User: How does this 63-residue minibinder sit on its target, Complex I intermediate-associated protein 30 (CIA30) from Bacteroidota?

Target: MSNSNKNPADETSDKTVAKAEKNSQMLYDFTKQGKGKWRIQNDVVMGGRSESQLKMTDENYALFTGRVSLENNGGFCSIHQTSEKEPFIINKESDAFILNIKGDVKDYNFRIRTPKGRHSYAATFSTNNNGDWETIAIPFKSMQATYRGEVVNVPNYNGEDIVEMQLLIGNKKEEKFEILVKSISAN

Starting design: MSEFISDSDLLQTEEKREQFKILQKEGKQEFDDIVEKRGNVSEESKLEILIDLQSEIVEKLMQ

Advisor: Every structure and effect on binding described here comes from computation, not experiment. The binder's second helix supplies most of the interface. Its L47, L50, I51, L53 and I57 cover a hydrophobic patch formed by target V45, M46, F76 and L168, while its acidic residues meet target R111, R113, R118 and R148. The first helix also reaches target V45, M46 and R148, and the N-terminal loop lies near target I40, V44 and V45.

User: Binder F4 touches target V44 and V45, binder L50 touches target M46 and F76, and binder V58 touches target Q41. What would you expect from F4→L + L50→N + V58→H?

Advisor: Expect roughly unchanged binding, so the starting design stays. L4 has no lasting contact, N50 hydrogen-bonds to the backbone of target N73, and H58 rests against target R39. New polar contacts may offset the lost hydrophobic ones.

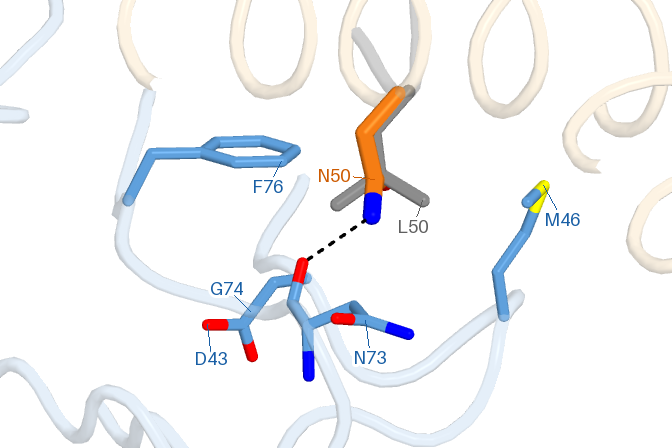
L50→N, with the old side chain gray, the new one orange, and target residues including M46, N73 and F76 blue. In every panel, a dashed line is a polar contact in that particular model; the text goes by what most predictions agree on, which may be fewer bonds.

User: In the second helix, Q54 lies against target V45 and F76 and hydrogen-bonds to the backbone of target N42. Should I expect Q54→W to leave binding intact, or change it?

Advisor: The prediction is a change for the worse. W54 keeps those contacts and adds target Q41, but binder S55 loses its hydrogen bond to that glutamine. The large ring probably crowds this spot.

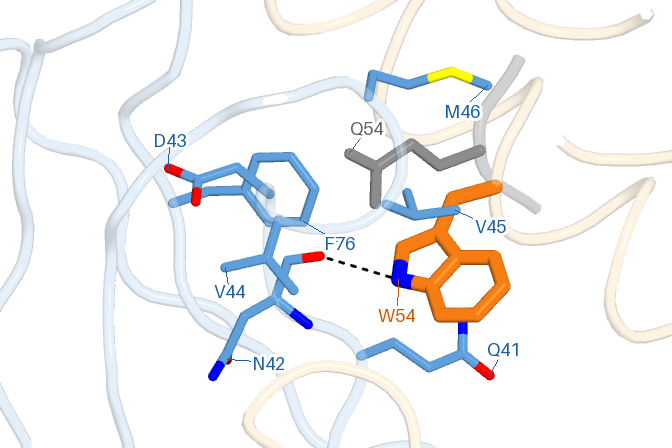
Q54→W among target Q41, N42, V45 and F76.

User: Nearby, binder E56 hydrogen-bonds to target Y147 and forms a salt bridge with target R148. Would E56→V bind less well than the best design so far?

Advisor: No, about as well in the model. V56 loses both interactions and only grazes target R118, suggesting that they contribute little overall.

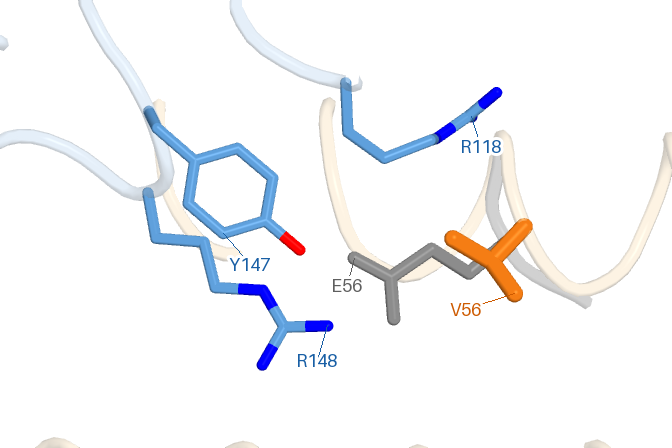
E56→V beside target R118, Y147 and R148.

User: Binder K28 touches target M46, binder L47 meets target G75, F76 and G170, and binder I51 meets target F76 and L168. Hypothetically, would K28→M + L47→Y + I51→Y make binding worse or better?

Advisor: Neither, by the prediction. M28 keeps target M46, and Y47 keeps target F76 and G170. Y51 spreads further, hydrogen-bonding to target H80 and Q166, but binder L50 loses target F76. The gains and losses may cancel.

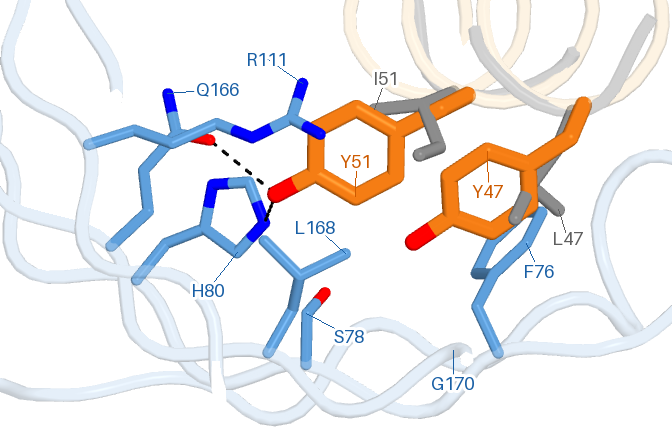
I51→Y + L47→Y with target F76, H80, Q166, L168 and G170.

User: Binder E3 has no stable contact, binder S45 skims target G149, and binder L47 sits by target G75, F76 and G170. What would you expect from E3→V + S45→E + L47→I?

Advisor: Expect about the same binding. All the new side chains make only glancing contact: V3 around target W38, E45 at target G149, and I47 around target F76. Position 47 seems to tolerate a looser fit, at least in this company.

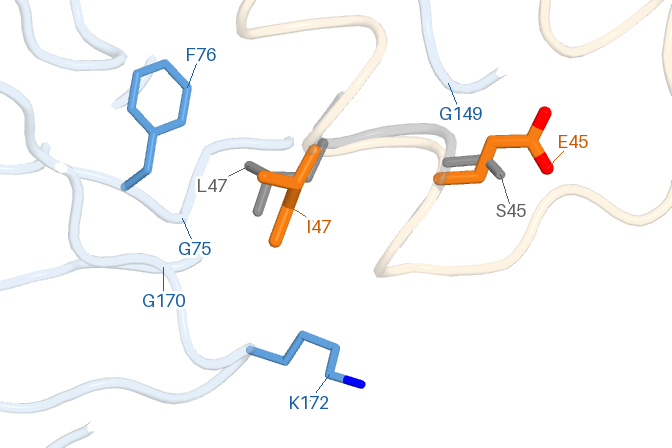
L47→I + S45→E near target G75, F76, G149 and K172.

User: Late in the second helix, E59 forms salt bridges with target R113 and R118 but also lies near target E84. Does E59→Q leave binding intact?

Advisor: Predicted binding stays intact. Q59 merely brushes target R113. Removing the charge gives up attraction and repulsion together, which may explain the even result.

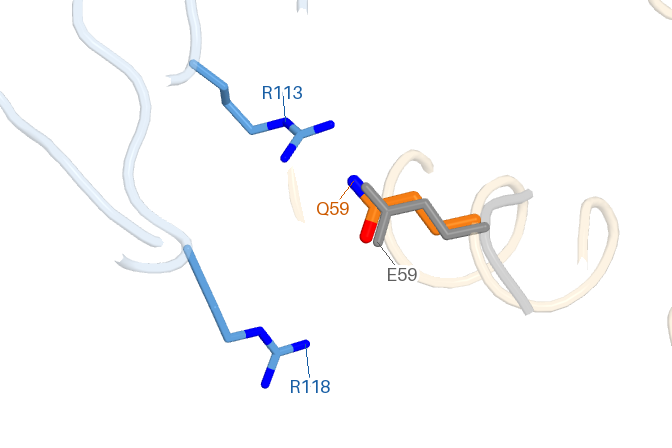
E59→Q beside target R113 and R118.

User: Return to binder Q54, which contacts target N42, V45 and F76. Would Q54→F bind less well than the best design so far?

Advisor: Yes, it is predicted to bind less well. F54 touches target Q41, N42 and V45, but binder L50 loses target F76 and binder I57 loses target V45. As with tryptophan, a bulky ring appears to disturb its neighbours.

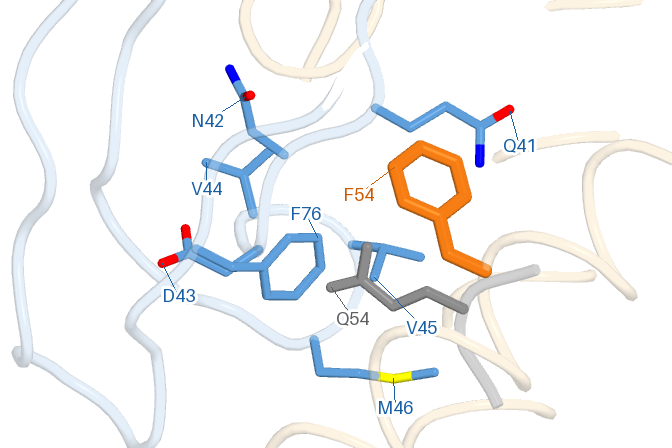
Q54→F among target Q41, N42, V45 and F76.

User: In the first helix, E30 forms a salt bridge with target R148. Would E30→A make the binder worse or better?

Advisor: Neither, in the model. A30 makes no consistent contact, while binder L53 now leans on target R148. Other binder residues already surround that arginine, which may make this bridge dispensable.

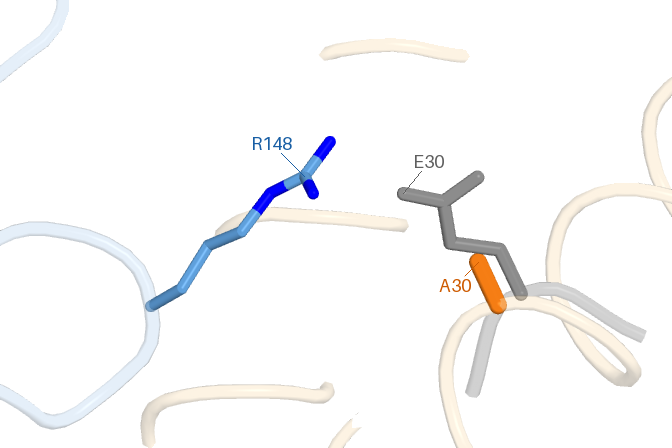
E30→A near target R148.

User: In the binder's loop, F4 touches target V44 and V45, while D7 has no regular partner. Binder E59 pairs with target R113 and R118. What would you expect from F4→Q + D7→R + E59→V?

Advisor: Expect little change in binding. Q4 meets target E51 and hydrogen-bonds to the backbone of target S52, while R7 and V59 find no lasting partner. Binder D52 gains a salt bridge with target R111. These new contacts may compensate for the old ones.

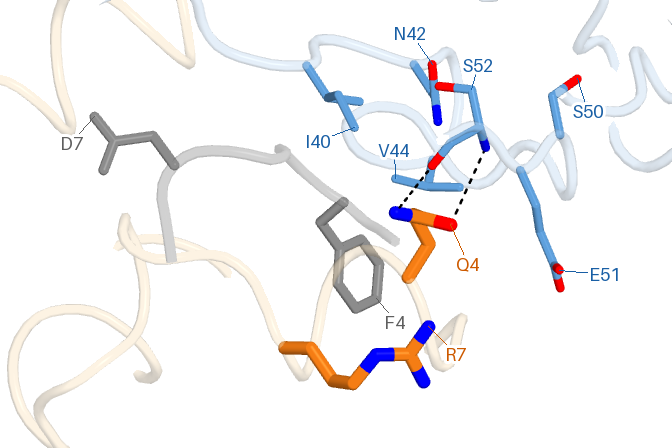
F4→Q + D7→R, with the old binder overlaid on the new pose, near target V44, E51 and S52.

User: In the second helix, V58 rests against target Q41. Should I expect V58→A to change binding?

Advisor: Yes, for the worse, according to the prediction. A58 hardly reaches target Q41, and polar contacts gained by binder D52 and Q54 do not make up the difference. Since histidine is tolerated in an earlier combination, this position may need more bulk than alanine offers.

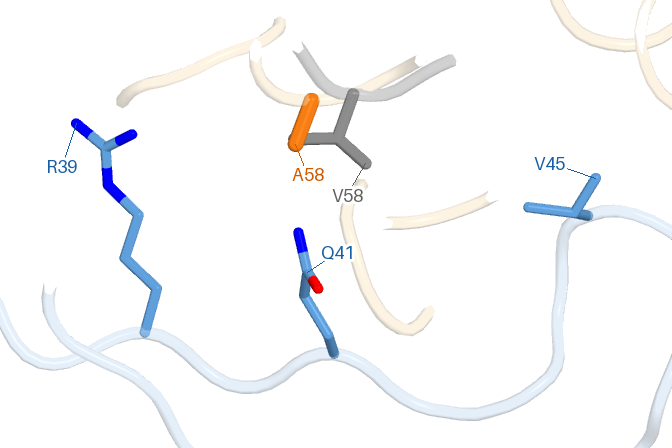
V58→A beside target R39, Q41 and V45.

User: Binder D7 has no stable contact, binder K28 touches target M46, and binder I57 touches target V45. Would D7→L + K28→L + I57→V bind less well than the best design so far?

Advisor: No, it is predicted to bind better, and all three mutations carry forward. L7 joins V57 against target V45, and L28 keeps target M46. Binder I5 now touches target R39 and forms backbone hydrogen bonds with target W38 and I40. That strand-like pairing and the added hydrophobic cover plausibly help, though no single mutation can take the credit.

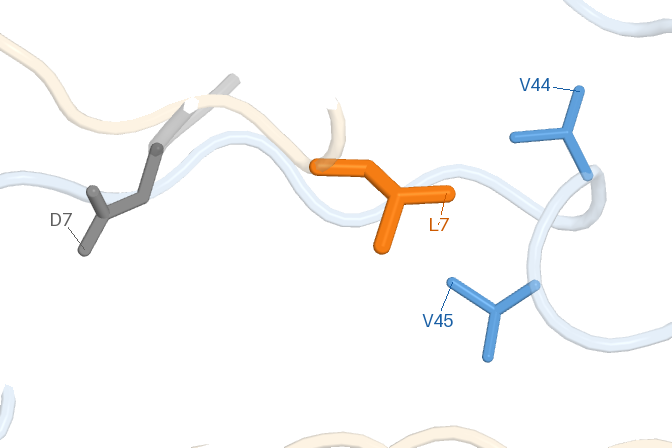
D7→L, with the old binder overlaid on the new pose, beside target V44 and V45.

User: In this design's first helix, F20 lies against target V45. Hypothetically, is F20→M worse or better for binding?

Advisor: Computed binding is about the same, so F20 stays. M20 also reaches target V45, suggesting that either hydrophobic side chain can serve.

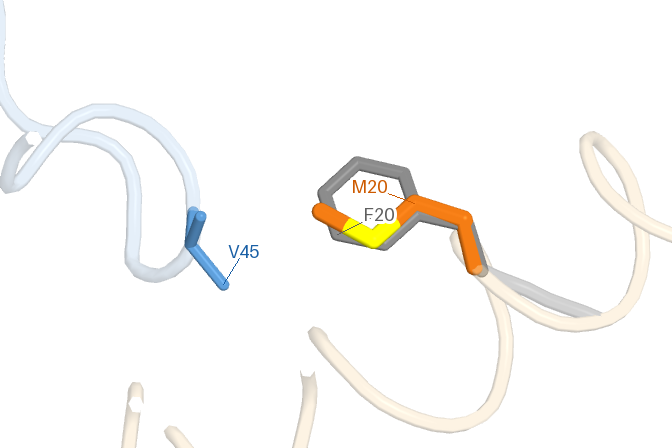
F20→M beside target V45.

User: Binder E48 pairs with target R111 and touches target G149, binder E56 bonds to target Y147 and R148, and binder V57 meets target V45. What would you expect from E48→H + E56→A + V57→E?

Advisor: Expect weaker binding, likely. H48 loses the salt bridge, A56 loses its contacts, and E57 only skims target V45 and M46. Since E56→V alone changes little, the lost charge at 48 or the new charge beside the hydrophobic patch is the likelier cause, but neither is isolated.

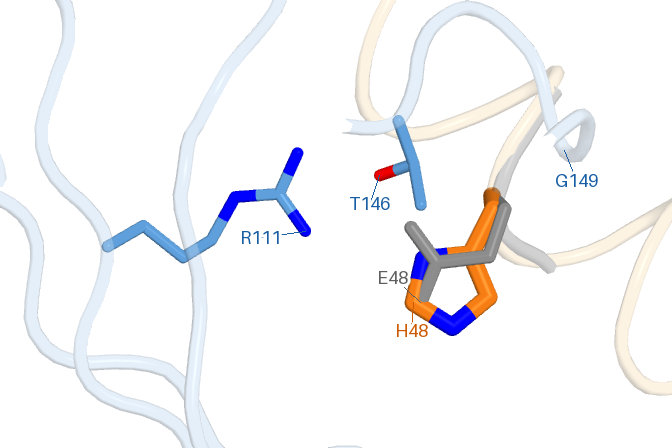
E48→H near target R111, T146 and G149.

User: Binder L47 meets target G75, F76 and G170, binder I51 meets target F76, R111 and L168, and binder L53 meets target M46. Would L47→S + I51→F + L53→W leave binding intact, or change it?

Advisor: Predicted binding becomes far worse. S47 keeps only target F76, while F51 adds target S78, H80 and Q166, and W53 adds target R148. Binder E48 loses its salt bridge with target R111, and binder L50 loses target F76. Shrinking one side chain while enlarging two may unsettle the helix's fit.

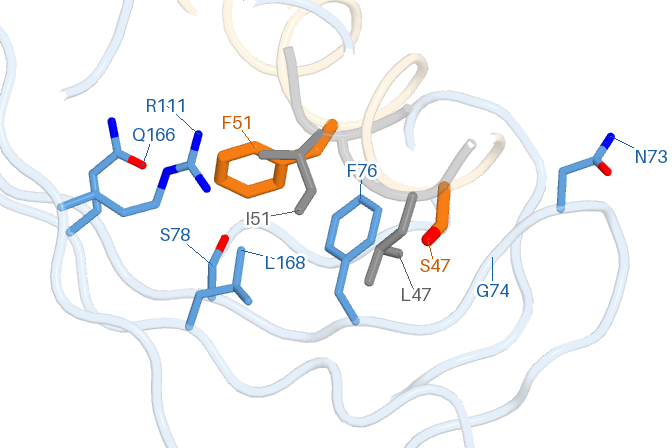
I51→F + L47→S with target F76, S78, R111, Q166 and L168.

User: Binder E56 still bonds to target Y147 and R148. Would E56→Y bind less well than the best design so far?

Advisor: No, about as well in the model, so E56 stays. Y56 makes only faint contact with target R148, again suggesting that this position contributes little.

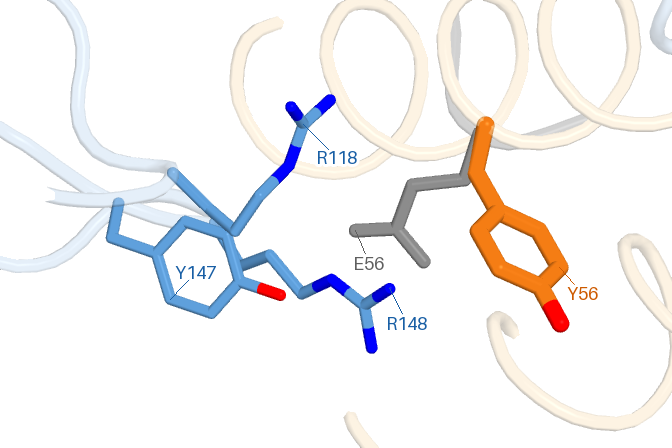
E56→Y beside target R118, Y147 and R148.

User: Binder L7 touches target V45, binder I51 touches target F76, R111 and L168, and binder V58 now touches target R39, Q41 and V45. Would L7→Q + I51→M + V58→A make binding worse or better?

Advisor: Much worse, by the prediction. Q7 trades target V45 for Q41 and N42, M51 loses target R111, and A58 scarcely reaches the target. Binder E48 also loses its salt bridge. V58→A is unfavourable alone and probably contributes, but the other mutations' shares are unknown.

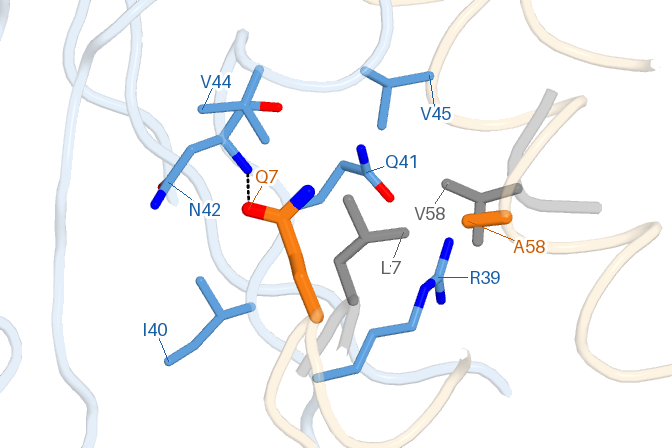
L7→Q + V58→A near target R39, Q41, N42 and V45.

User: In the best design so far, Q54 hydrogen-bonds to target Q41 and touches target V45, M46 and F76. What would you expect from Q54→A?

Advisor: Expect stronger binding, probably, so this mutation is kept. A54 touches only target V45. Binder Q24 also settles against that valine, and binder E3 gains a salt bridge with target K37. With both aromatic replacements faring worse, a small side chain seems to suit this tight spot, even at the cost of a hydrogen bond.

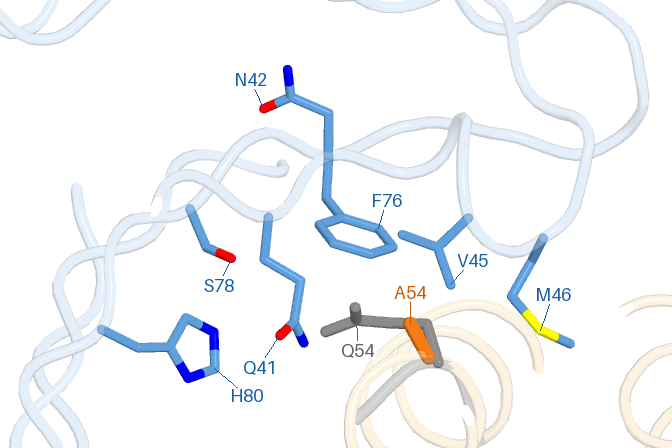
Q54→A among target Q41, V45, M46 and F76.

User: Which design is best overall?

Advisor: The one carrying D7→L + K28→L + Q54→A + I57→V. Its interface is modelled with confidence, and it is predicted to bind far better than the start.

Final design: MSEFISLSDLLQTEEKREQFKILQKEGLQEFDDIVEKRGNVSEESKLEILIDLASEVVEKLMQ

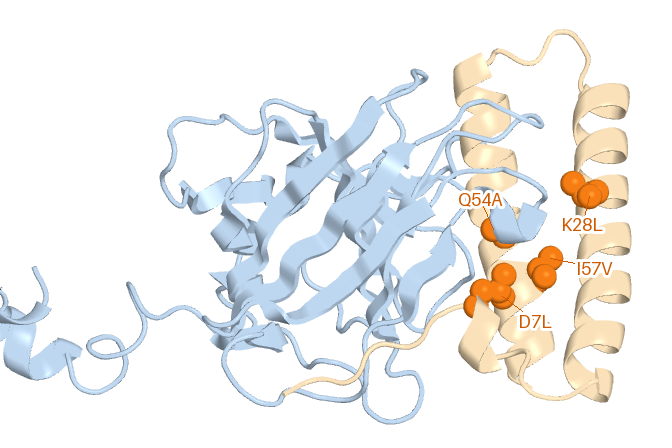
The final complex, with the target pale blue, the binder pale orange, and side chains that differ from the start as orange spheres.

User: What does this target want from a binder?

Advisor: The predictions favour hydrophobic cover of target V45, M46 and F76, supplied by binder F20, L28, L47, L50, I51, L53 and V57. They favour a small residue at binder position 54, and enough bulk at 58 to reach target R39 or Q41. The best designs also pair the backbone of binder I5 with target W38 and I40. That pairing arrives with D7→L + K28→L + I57→V, although L7 is not among the final design's steady contacts.

An acid at binder position 48 looks worth keeping: its salt bridge with target R111 disappears in several weaker designs, though always amid other changes. The acids at binder 30, 56 and 59 are each replaceable. The predictions argue against large aromatics at 54 and alanine at 58. Less certainly, they discourage a charge at 57 and reshaping 47, 51 and 53 together.